# Designing a minibinder for a head-tail adaptor protein

A tryptophan, the largest of the amino acids, sits on a strand of this head-tail adaptor protein, in a site that also includes a short helix and several arginines. Our binder has 64 residues and three helices.

Target sequence: MSLIGEMRNRIALQTLSSSTDAGGGKTTSYSTQTTVWAKVVNNSGSESVFGDQLRATNNFTFTIRYLSTLTTAYRISYDSKTFNITGIVDLDEGKRKFQVITATEGVAT

Starting binder: GPPTPRENARRLRRYVRLAVRAYAEGEEDDEDLEYEILDLLGQMDEPTQRVAMAYVQRLAALAQ

Here is the predicted structure of the unmutated complex.
């Protein structure tokens, strides 16, 4: 089984930025820091039976090549949806080859 | 800066050689090979990355 063959999706890793519009209003938005190839797994149907034991119905995991700059403050944009990162785990016990990102789907304002 | 067309071509050529080793020649247990393939991919511009990834995905499908 090849991980690269499963990395079929391109995702955007985003950081928060702020700007001022022409009307003087302050806006905060995410900007894409980089785009990477990812394996995407949708776990959104897995927790409906035990709502208080599971935190969300929209859980996703993203497996990417290791990025030392990645933190849970980043957001993911994929398939016209946005995701809040809840955790980052090294796939191979700290060998820094691949990371598994856990995330929940949300709506950015 | 962004890679030149010559740099993109060189990286794509090496990428193709490594992909053939991984998926056509059965080096499936070489995780360092897969990591190098992904590292090369990240050094290409986006249009070249899409060509390279389409190629390896087709190879992986044929190897099944």
């Amino acid at each position: 089984m090849s991980l690269i063959g499963e990395m079929r999706n391109r995702i955007a890793l985003q950081t928060l930025s702020s700007s001022t519009d022409a009307g003087g209003g302050k806006t905060t938005s995410y900007s894409t820091q980089t785009t990477v190839w990812a394996k995407v797994v949708n776990n959104s149907g897995s927790e409906s039976v035990f709502g208080d034991q599971l935190r969300a119905t929209n859980n996703f995991t993203f497996t990417i090549r290791y990025l030392s700059t990645l933190t849970t403050a980043y957001r993911i944009s994929y398939d016209s949806k946005t995701f809040n990162i809840t955790g980052i785990v090294d796939l191979d016990e700290g060998k820094r080859k691949f990371q598994v990102i856990t995330a929940t789907e949300g709506v950015a304002t | 800066g962004p890679p030149t067309p010559r740099e993109n071509a060189r990286r794509l050529r090496r990428y193709v050689r490594l992909a053939v080793r991984a998926y056509a020649e059965g080096e499936e247990d070489d995780e360092d090979l897969e990591y190098e393939i992904l590292d090369l991919l990240g050094q290409m511009d986006e249009p070249t990355q899409r060509v390279a990834m389409a190629y390896v995905q087709r190879l992986a499908a044929l190897a099944q």

Every structure and outcome here comes from calculation, not from experiment. All mutations are in the binder, and each mutant is compared with its parent, the best design so far.

## p.Tyr23Asp, p.Glu46Tyr and p.Gln57Arg

The starting binder has no reliable placement on the target, so its contacts are unknown. What follows from changing Tyr23 in helix 1 along with Glu46 and Gln57 in helix 3?

Prediction: The mutant is a poorer predicted binder. It too lacks a settled position, leaving no contacts to explain why.

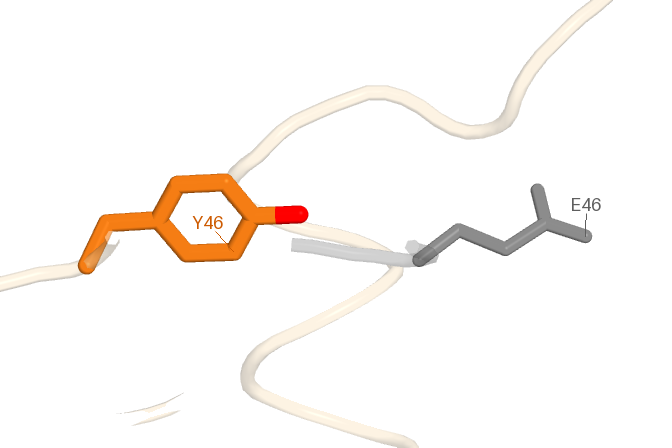
p.Glu46Tyr, with no target residue near enough to draw; close-ups show old side chains in gray, new ones in orange and target residues in blue. Here and below, any dashes link polar atoms that lie close in one sampled model; a bond that most other predictions lack is treated as absent in the text.

## p.Leu59Phe

Leu59 in helix 3 has no known partner. How does an aromatic ring fare here?

Prediction: The mutation is predicted to diminish binding. Placement stays uncertain, as does the cause.

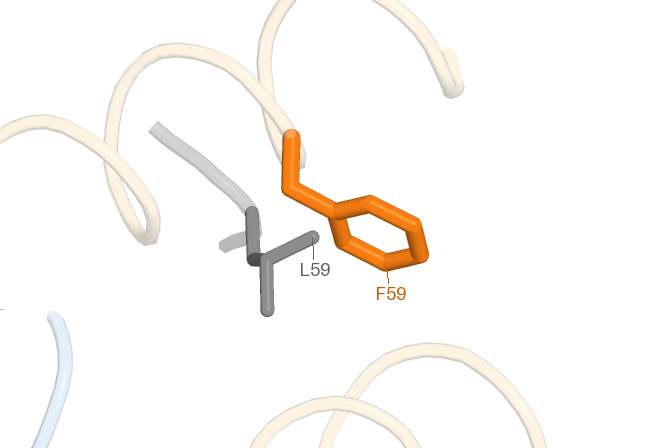
p.Leu59Phe, with no target residue within drawing range.

## p.Tyr35Thr

Tyr35 in helix 2 also has no established contacts. What if its ring gives way to a small, branched side chain?

Prediction: This mutant is predicted to bind worse, again without a trustworthy complex to interpret.

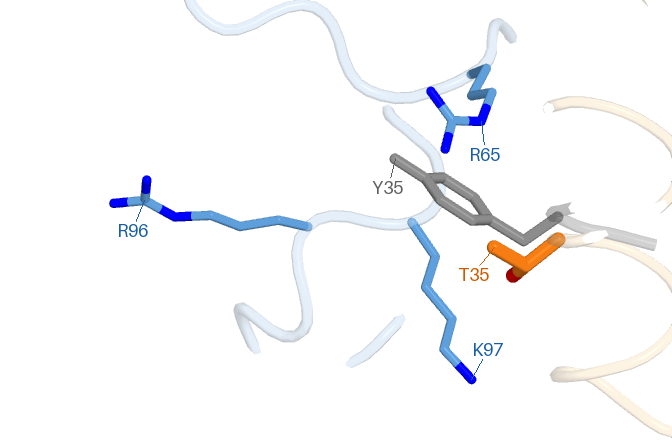
p.Tyr35Thr beside target Arg65, Arg96 and Lys97.

## p.Asp29Gly, p.Tyr35Trp and p.Arg50His

These mutations fall in a loop, helix 2 and helix 3 of the still unplaced binder. What does the combination do?

Prediction: The modelled interface improves and takes a definite shape, so this mutant becomes the parent. Gly29 grazes target Ser2, Trp35 rests against target Arg65 and Lys97, and His50 lies on target Trp37. Removing an arginine may ease the approach to an arginine-rich surface, but no single mutation can be credited.

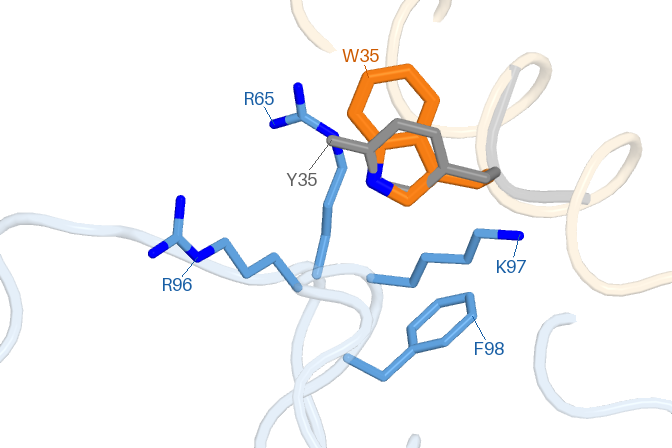
p.Tyr35Trp with target Arg65, Arg96, Lys97 and Phe98.

## p.Gly42Glu

Gly42 in helix 2 makes no lasting contact with the target. What comes of adding an acidic side chain?

Prediction: Modelled binding is essentially unchanged, and the parent stays. Glu42 lies against target Arg65 and forms a salt bridge with it, while binder Val56 loses touch with target Ile4. Gain and loss may cancel.

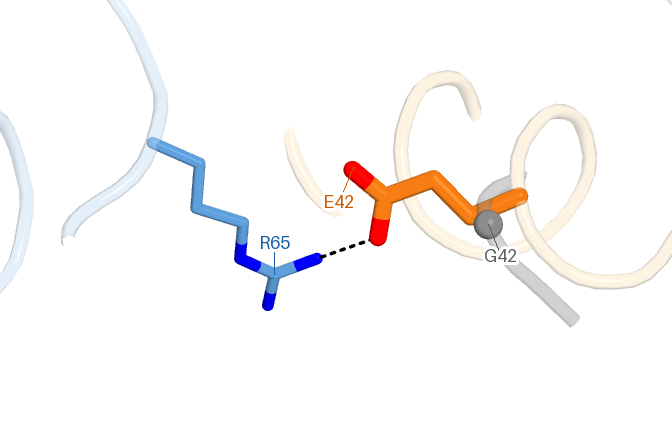
p.Gly42Glu beside target Arg65.

## p.His50Tyr

His50 in helix 3 rests on target Trp37. How does a larger ring compare?

Prediction: The swap is predicted to be harmless but no real help, and is not kept. Tyr50 reaches target Arg10 as well as Trp37, so an extra contact need not mean a gain.

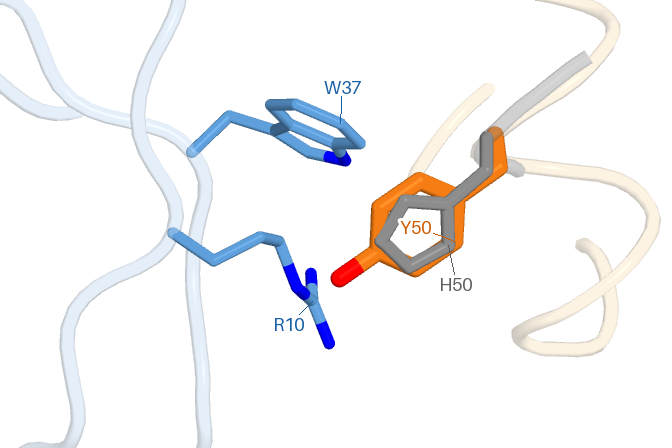
p.His50Tyr with target Arg10 and Trp37.

## p.Glu31Ala

Glu31 in helix 2 sits near target Asp92, another negative charge. What happens when it is trimmed to alanine?

Prediction: Predicted binding holds steady, and Glu31 stays. Ala31 only brushes target Asp92 and Phe98. The like charges apparently cost little, or the shorter side chain gives up as much as it relieves.

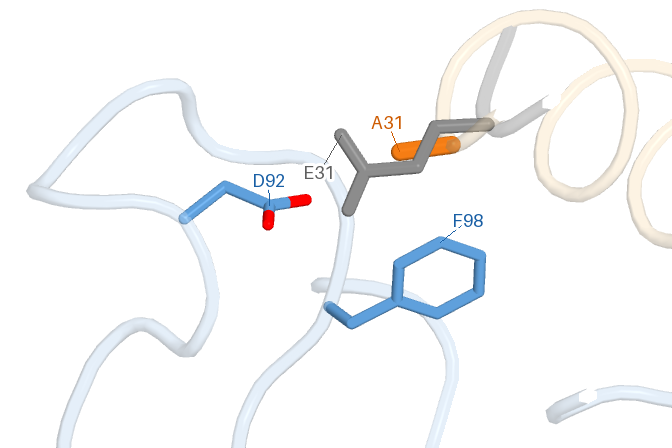
p.Glu31Ala near target Asp92 and Phe98.

## p.Glu46Arg

Glu46 in helix 3 forms a salt bridge with target Arg10. What does reversing its charge do?

Prediction: The modelled interface deteriorates sharply, and the binder loses its defined position. An attraction has probably become a repulsion between arginines.

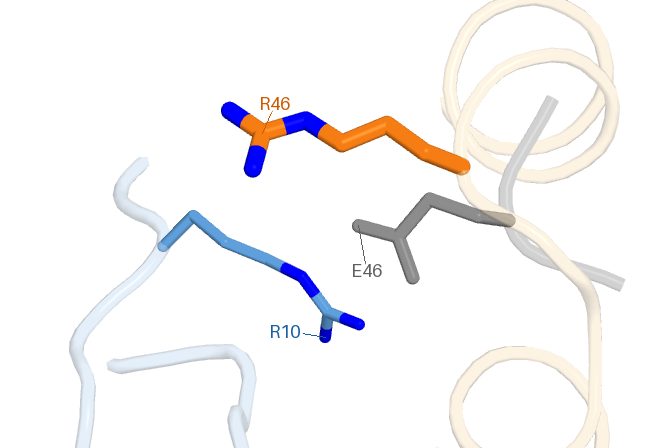
p.Glu46Arg and target Arg10, with the mutant overlaid on the parent's pose.

## p.Trp35Thr

Trp35 leans on target Arg65 and Lys97. How does threonine do in this parent?

Prediction: The mutation is predicted to boost binding and is carried forward. Thr35 keeps both partners and adds target Phe98, perhaps because a compact side chain lets helix 2 settle closer. Threonine was predicted to hurt the starting binder, so its value seems to depend on the surrounding sequence.

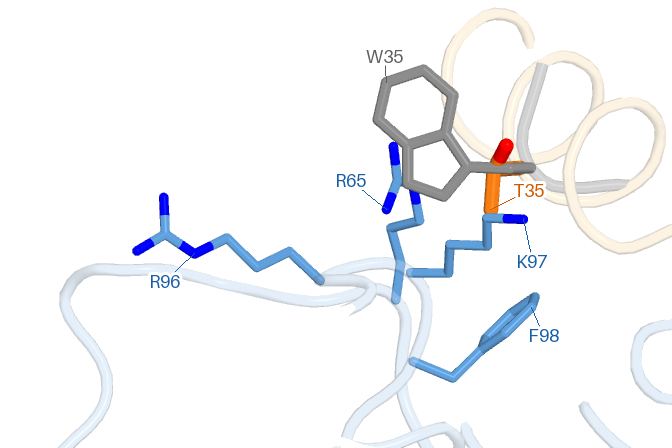
p.Trp35Thr with target Arg65, Arg96, Lys97 and Phe98.

## p.His50Tyr with Thr35 present

His50 still lies against target Trp37. What does tyrosine do now that position 35 has changed?

Prediction: This mutant is a better predicted binder and becomes the parent. Tyr50 stays on target Trp37, and binder Met53 gains target Arg8, while binder Val56 and Gln57 let go of target Ile4. Helix 3 may sit differently, though the contacts do not clearly explain why tyrosine helps only now.

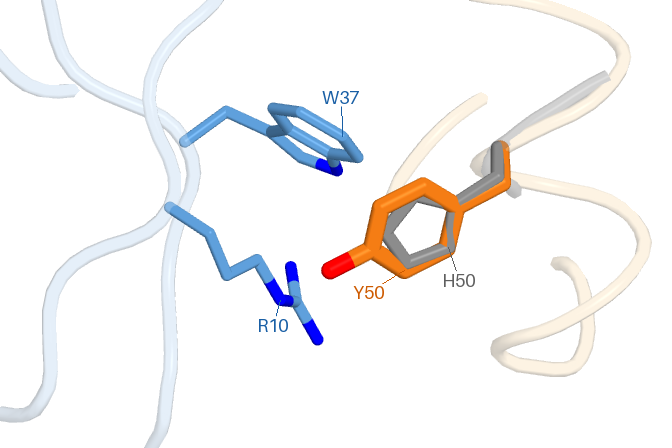
p.His50Tyr in the Thr35 parent, with target Arg10 and Trp37.

## p.Ile37Tyr, p.Leu38Ile and p.Gln49Asn

In helix 2, binder Ile37 touches target Ile4, and Leu38 nestles among target Ile4, Met7, Arg65 and Phe98. Gln49 in helix 3 hydrogen-bonds to target Arg10 and Trp37. What happens when all three are reshaped?

Prediction: The mutant is predicted to bind far worse, with no dependable placement. Tyrosine may crowd the nonpolar patch, isoleucine branches differently from leucine, and asparagine may fall short of glutamine's partners. Their effects cannot be separated.

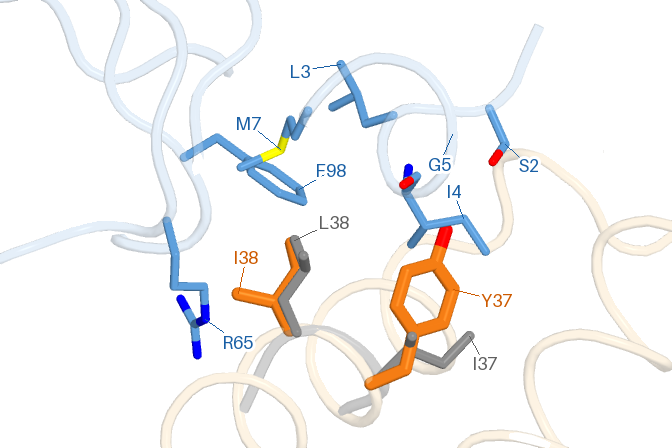
p.Leu38Ile and p.Ile37Tyr overlaid on the parent's pose, near target Ile4, Met7, Arg65 and Phe98.

## p.Ala19Glu, p.Asp39Glu, p.Glu46Ile and p.Met53Lys

Ala19 has no steady partner, Asp39 and Glu46 form salt bridges with target Arg65 and Arg10 respectively, and Met53 lies on target Arg8 and Trp37. How does this redistribution of charge fare?

Prediction: Predicted binding drops steeply, and no clear complex emerges. Ile46 cannot form a salt bridge, and Lys53 would bring positive charge near target Arg8. Both are plausible causes, neither isolated.

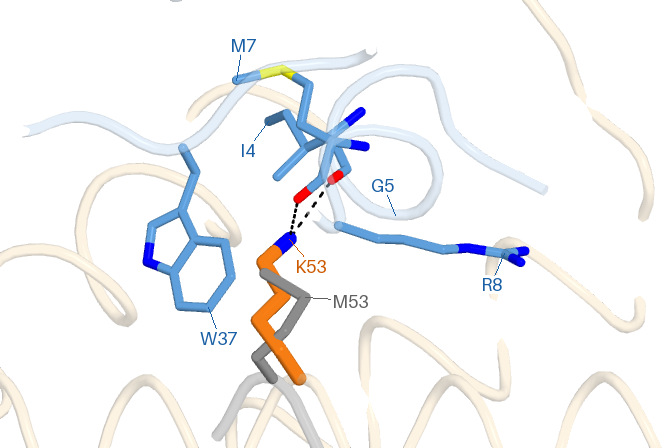
p.Met53Lys with target Ile4, Met7, Arg8 and Trp37.

## p.Ala19Trp

Ala19 in helix 1 does not consistently reach the target. What does a much larger side chain bring?

Prediction: The mutation is predicted to be harmful. Trp19 meets target Ser2 and Ile4, and binder Glu34, Tyr50 and Val56 gain contacts. However, binder Leu41 leaves target Trp37, Met53 leaves target Arg8, and Gln57 loses its hydrogen bond to the backbone of target Gly5. The bulky ring may nudge the binder off a better seat.

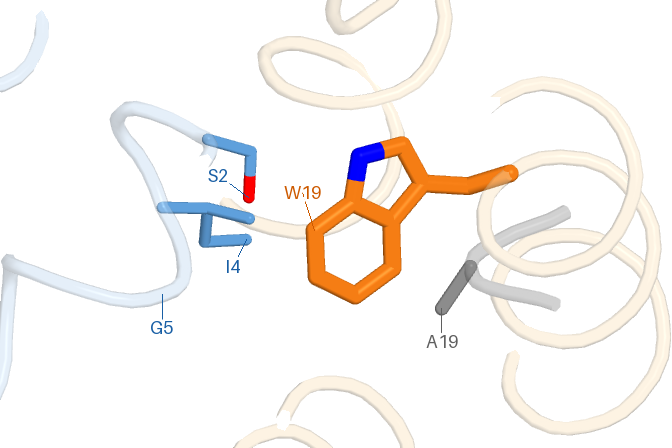
p.Ala19Trp near target Ser2, Ile4 and Gly5, with the parent overlaid on the mutant's pose.

## p.Ala24Met

Ala24, further along helix 1, also lacks a steady partner. What about methionine here?

Prediction: The modelled interface is much the same, and the parent stands. Met24 finds no partner either, which probably explains the indifference.

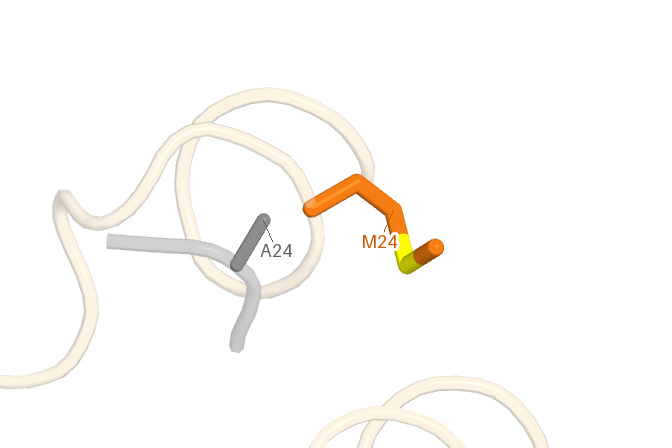
p.Ala24Met, with no target residue close enough to show.

## p.Tyr23Asn

Tyr23 in helix 1 rests against target Ile4. How does a small polar residue compare?

Prediction: The modelled interface deteriorates. Asn23 holds no lasting contact, suggesting that the ring provides useful cover for the nonpolar isoleucine.

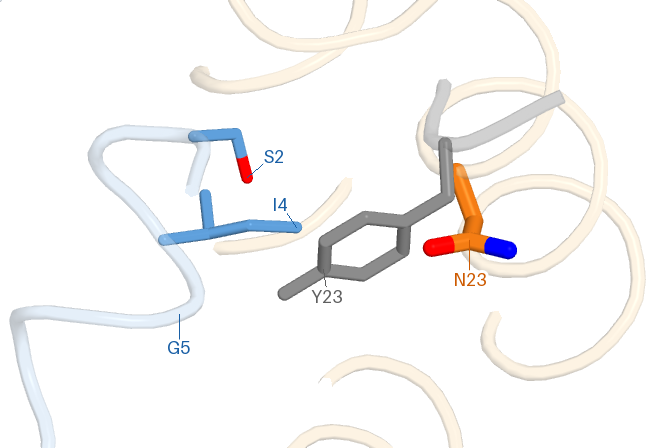
p.Tyr23Asn near target Ser2, Ile4 and Gly5.

## p.Tyr23Trp, p.Glu34Phe, p.Thr35Lys and p.Met53Leu

Tyr23 and Glu34 both touch target Ile4, and Glu34 hydrogen-bonds to target Ser2 and the backbone of Leu3. Thr35 meets target Arg65, Lys97 and Phe98, while Met53 meets target Arg8 and Trp37. What results from replacing all four?

Prediction: This is a far poorer predicted binder, with no convincing position. Phenylalanine's ring cannot make glutamate's hydrogen bonds, and Lys35 would face positive neighbours, although any of the mutations could contribute.

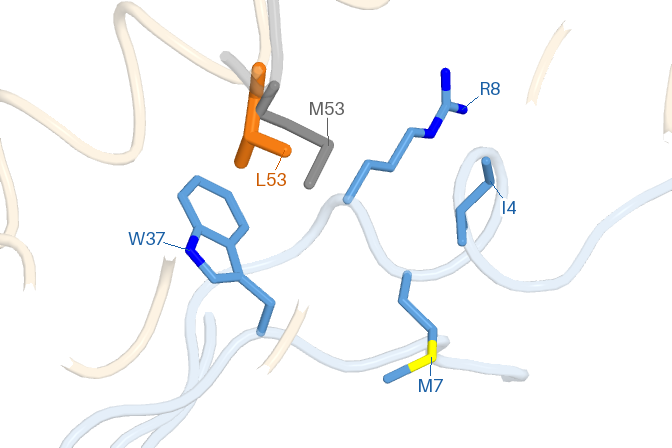
p.Met53Leu overlaid on the parent's pose, with target Ile4, Met7, Arg8 and Trp37.

## p.Glu7Gln, p.Ala22Met, p.Glu27Met and p.Ala60Lys

Ala22 in helix 1 just grazes target Ile4. Glu7 in that helix, Glu27 in a loop and Ala60 in helix 3 have no regular partners. What do mutations at these outlying positions do?

Prediction: Together they are predicted to be helpful, and all are kept. Lys60 rests on target Gly5 and hydrogen-bonds to its backbone, while the other three gain no contacts. Binder Glu34 trades its hydrogen bond to target Ser2 for simple contact and bonds to the backbone of target Ile4; binder Tyr50 reaches target Arg10. Lys60 is a plausible contributor, but is not tested alone.

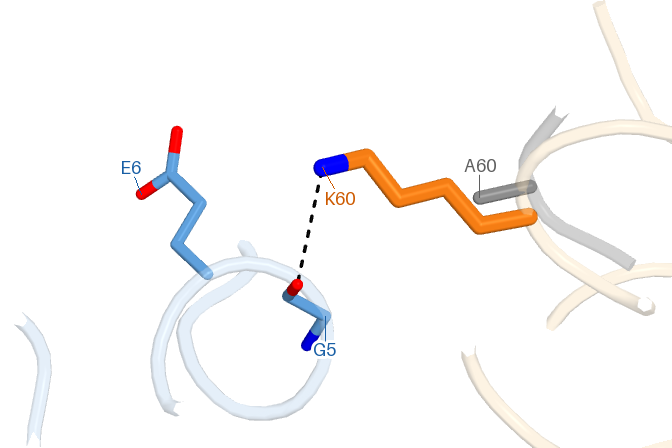
p.Ala60Lys beside target Gly5 and Glu6.

## p.Gly42Glu with Thr35, Tyr50 and Lys60 present

Gly42 remains without a steady contact. How does glutamate fare in the current parent?

Prediction: It is predicted to diminish binding greatly, although Glu42 again forms a salt bridge with target Arg65. Binder Glu31 leaves target Phe98 and replaces binder Asp32 as the partner of target Lys97. Binder Glu34 slips off target Ser2, and Tyr23 bonds to the backbone of target Gly5. The added side chain may displace helix 2 at a cost the earlier parent did not pay, but the contacts hardly explain so large a drop.

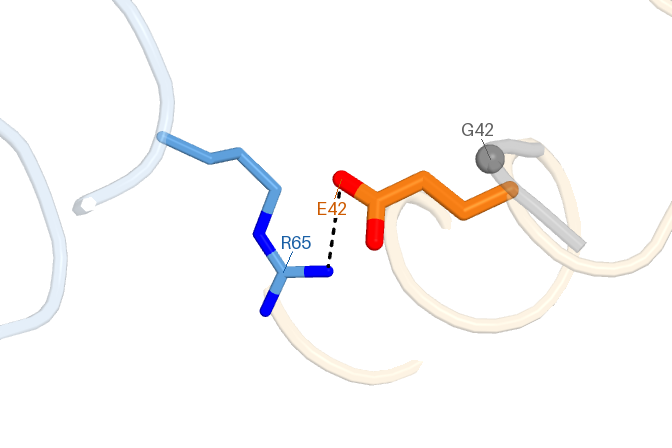
p.Gly42Glu in the later parent, beside target Arg65.

## p.Glu31Val, p.Glu34Ile and p.Leu41Lys

Glu31 lies on target Lys97 and Phe98, near Asp92. Glu34 touches target Ser2 and Leu3 and bonds to the backbone of Leu3 and Ile4, while Leu41 contacts target Trp37. What if these helix 2 positions switch between charged and nonpolar?

Prediction: The modelled interface deteriorates severely, leaving the binder's position undetermined. Lost hydrogen bonds at position 34 and a charge in place of Leu41 are likely reasons, though neither is tested separately.

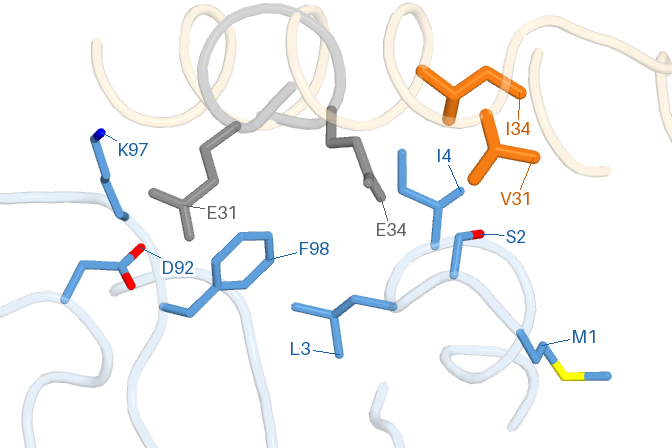
p.Glu34Ile and p.Glu31Val with target Ser2, Leu3, Ile4, Asp92, Lys97 and Phe98.

## The final design

The best design carries p.Glu7Gln, p.Ala22Met, p.Glu27Met, p.Asp29Gly, p.Tyr35Thr, p.Arg50Tyr and p.Ala60Lys. It is predicted to bind far better than the start, with a confidently modelled interface.

Final binder: GPPTPRQNARRLRRYVRLAVRMYAEGMEGDEDLETEILDLLGQMDEPTQYVAMAYVQRLKALAQ

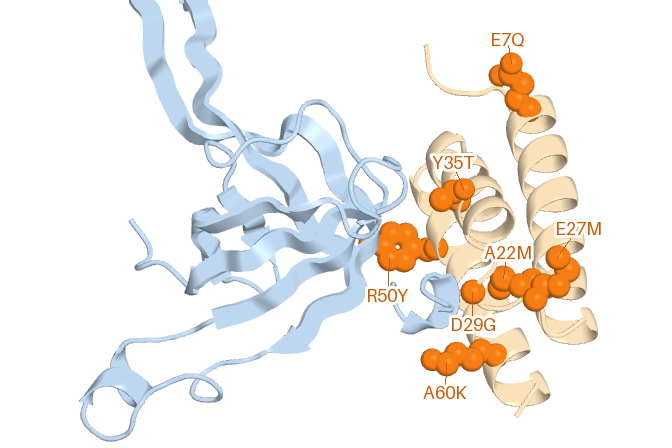
The final complex, with the target in pale blue, the binder in pale orange and side chains that differ from the start as orange spheres.

## What this target wants

The predictions favor nonpolar cover for two patches. Binder Tyr23, Ile37, Leu38 and Val56 gather around target Ile4, with Leu38 also reaching target Met7 and Phe98. Binder Leu41, Tyr50 and Met53 cover target Trp37. Once the binder is seated, compact threonine is preferred to tryptophan at position 35.

Around these patches, the favored design sets acids against the target's positive charges: Glu46 with Arg10, Asp39 with Arg65 and Asp32 with Lys97. Binder Glu34, Gln57 and Lys60 hydrogen-bond to the backbone of target Leu3 through Gly5, and binder Gln49 bonds to target Arg10 and Trp37. Many of these roles rest on modelled contacts or grouped mutations alone.

The predictions argue against a positive charge at binder position 46, a bulky ring at 19, a small polar residue at 23 and glutamate at 42. They also favor judging each mutation in its current parent, since a new contact can come at the expense of others.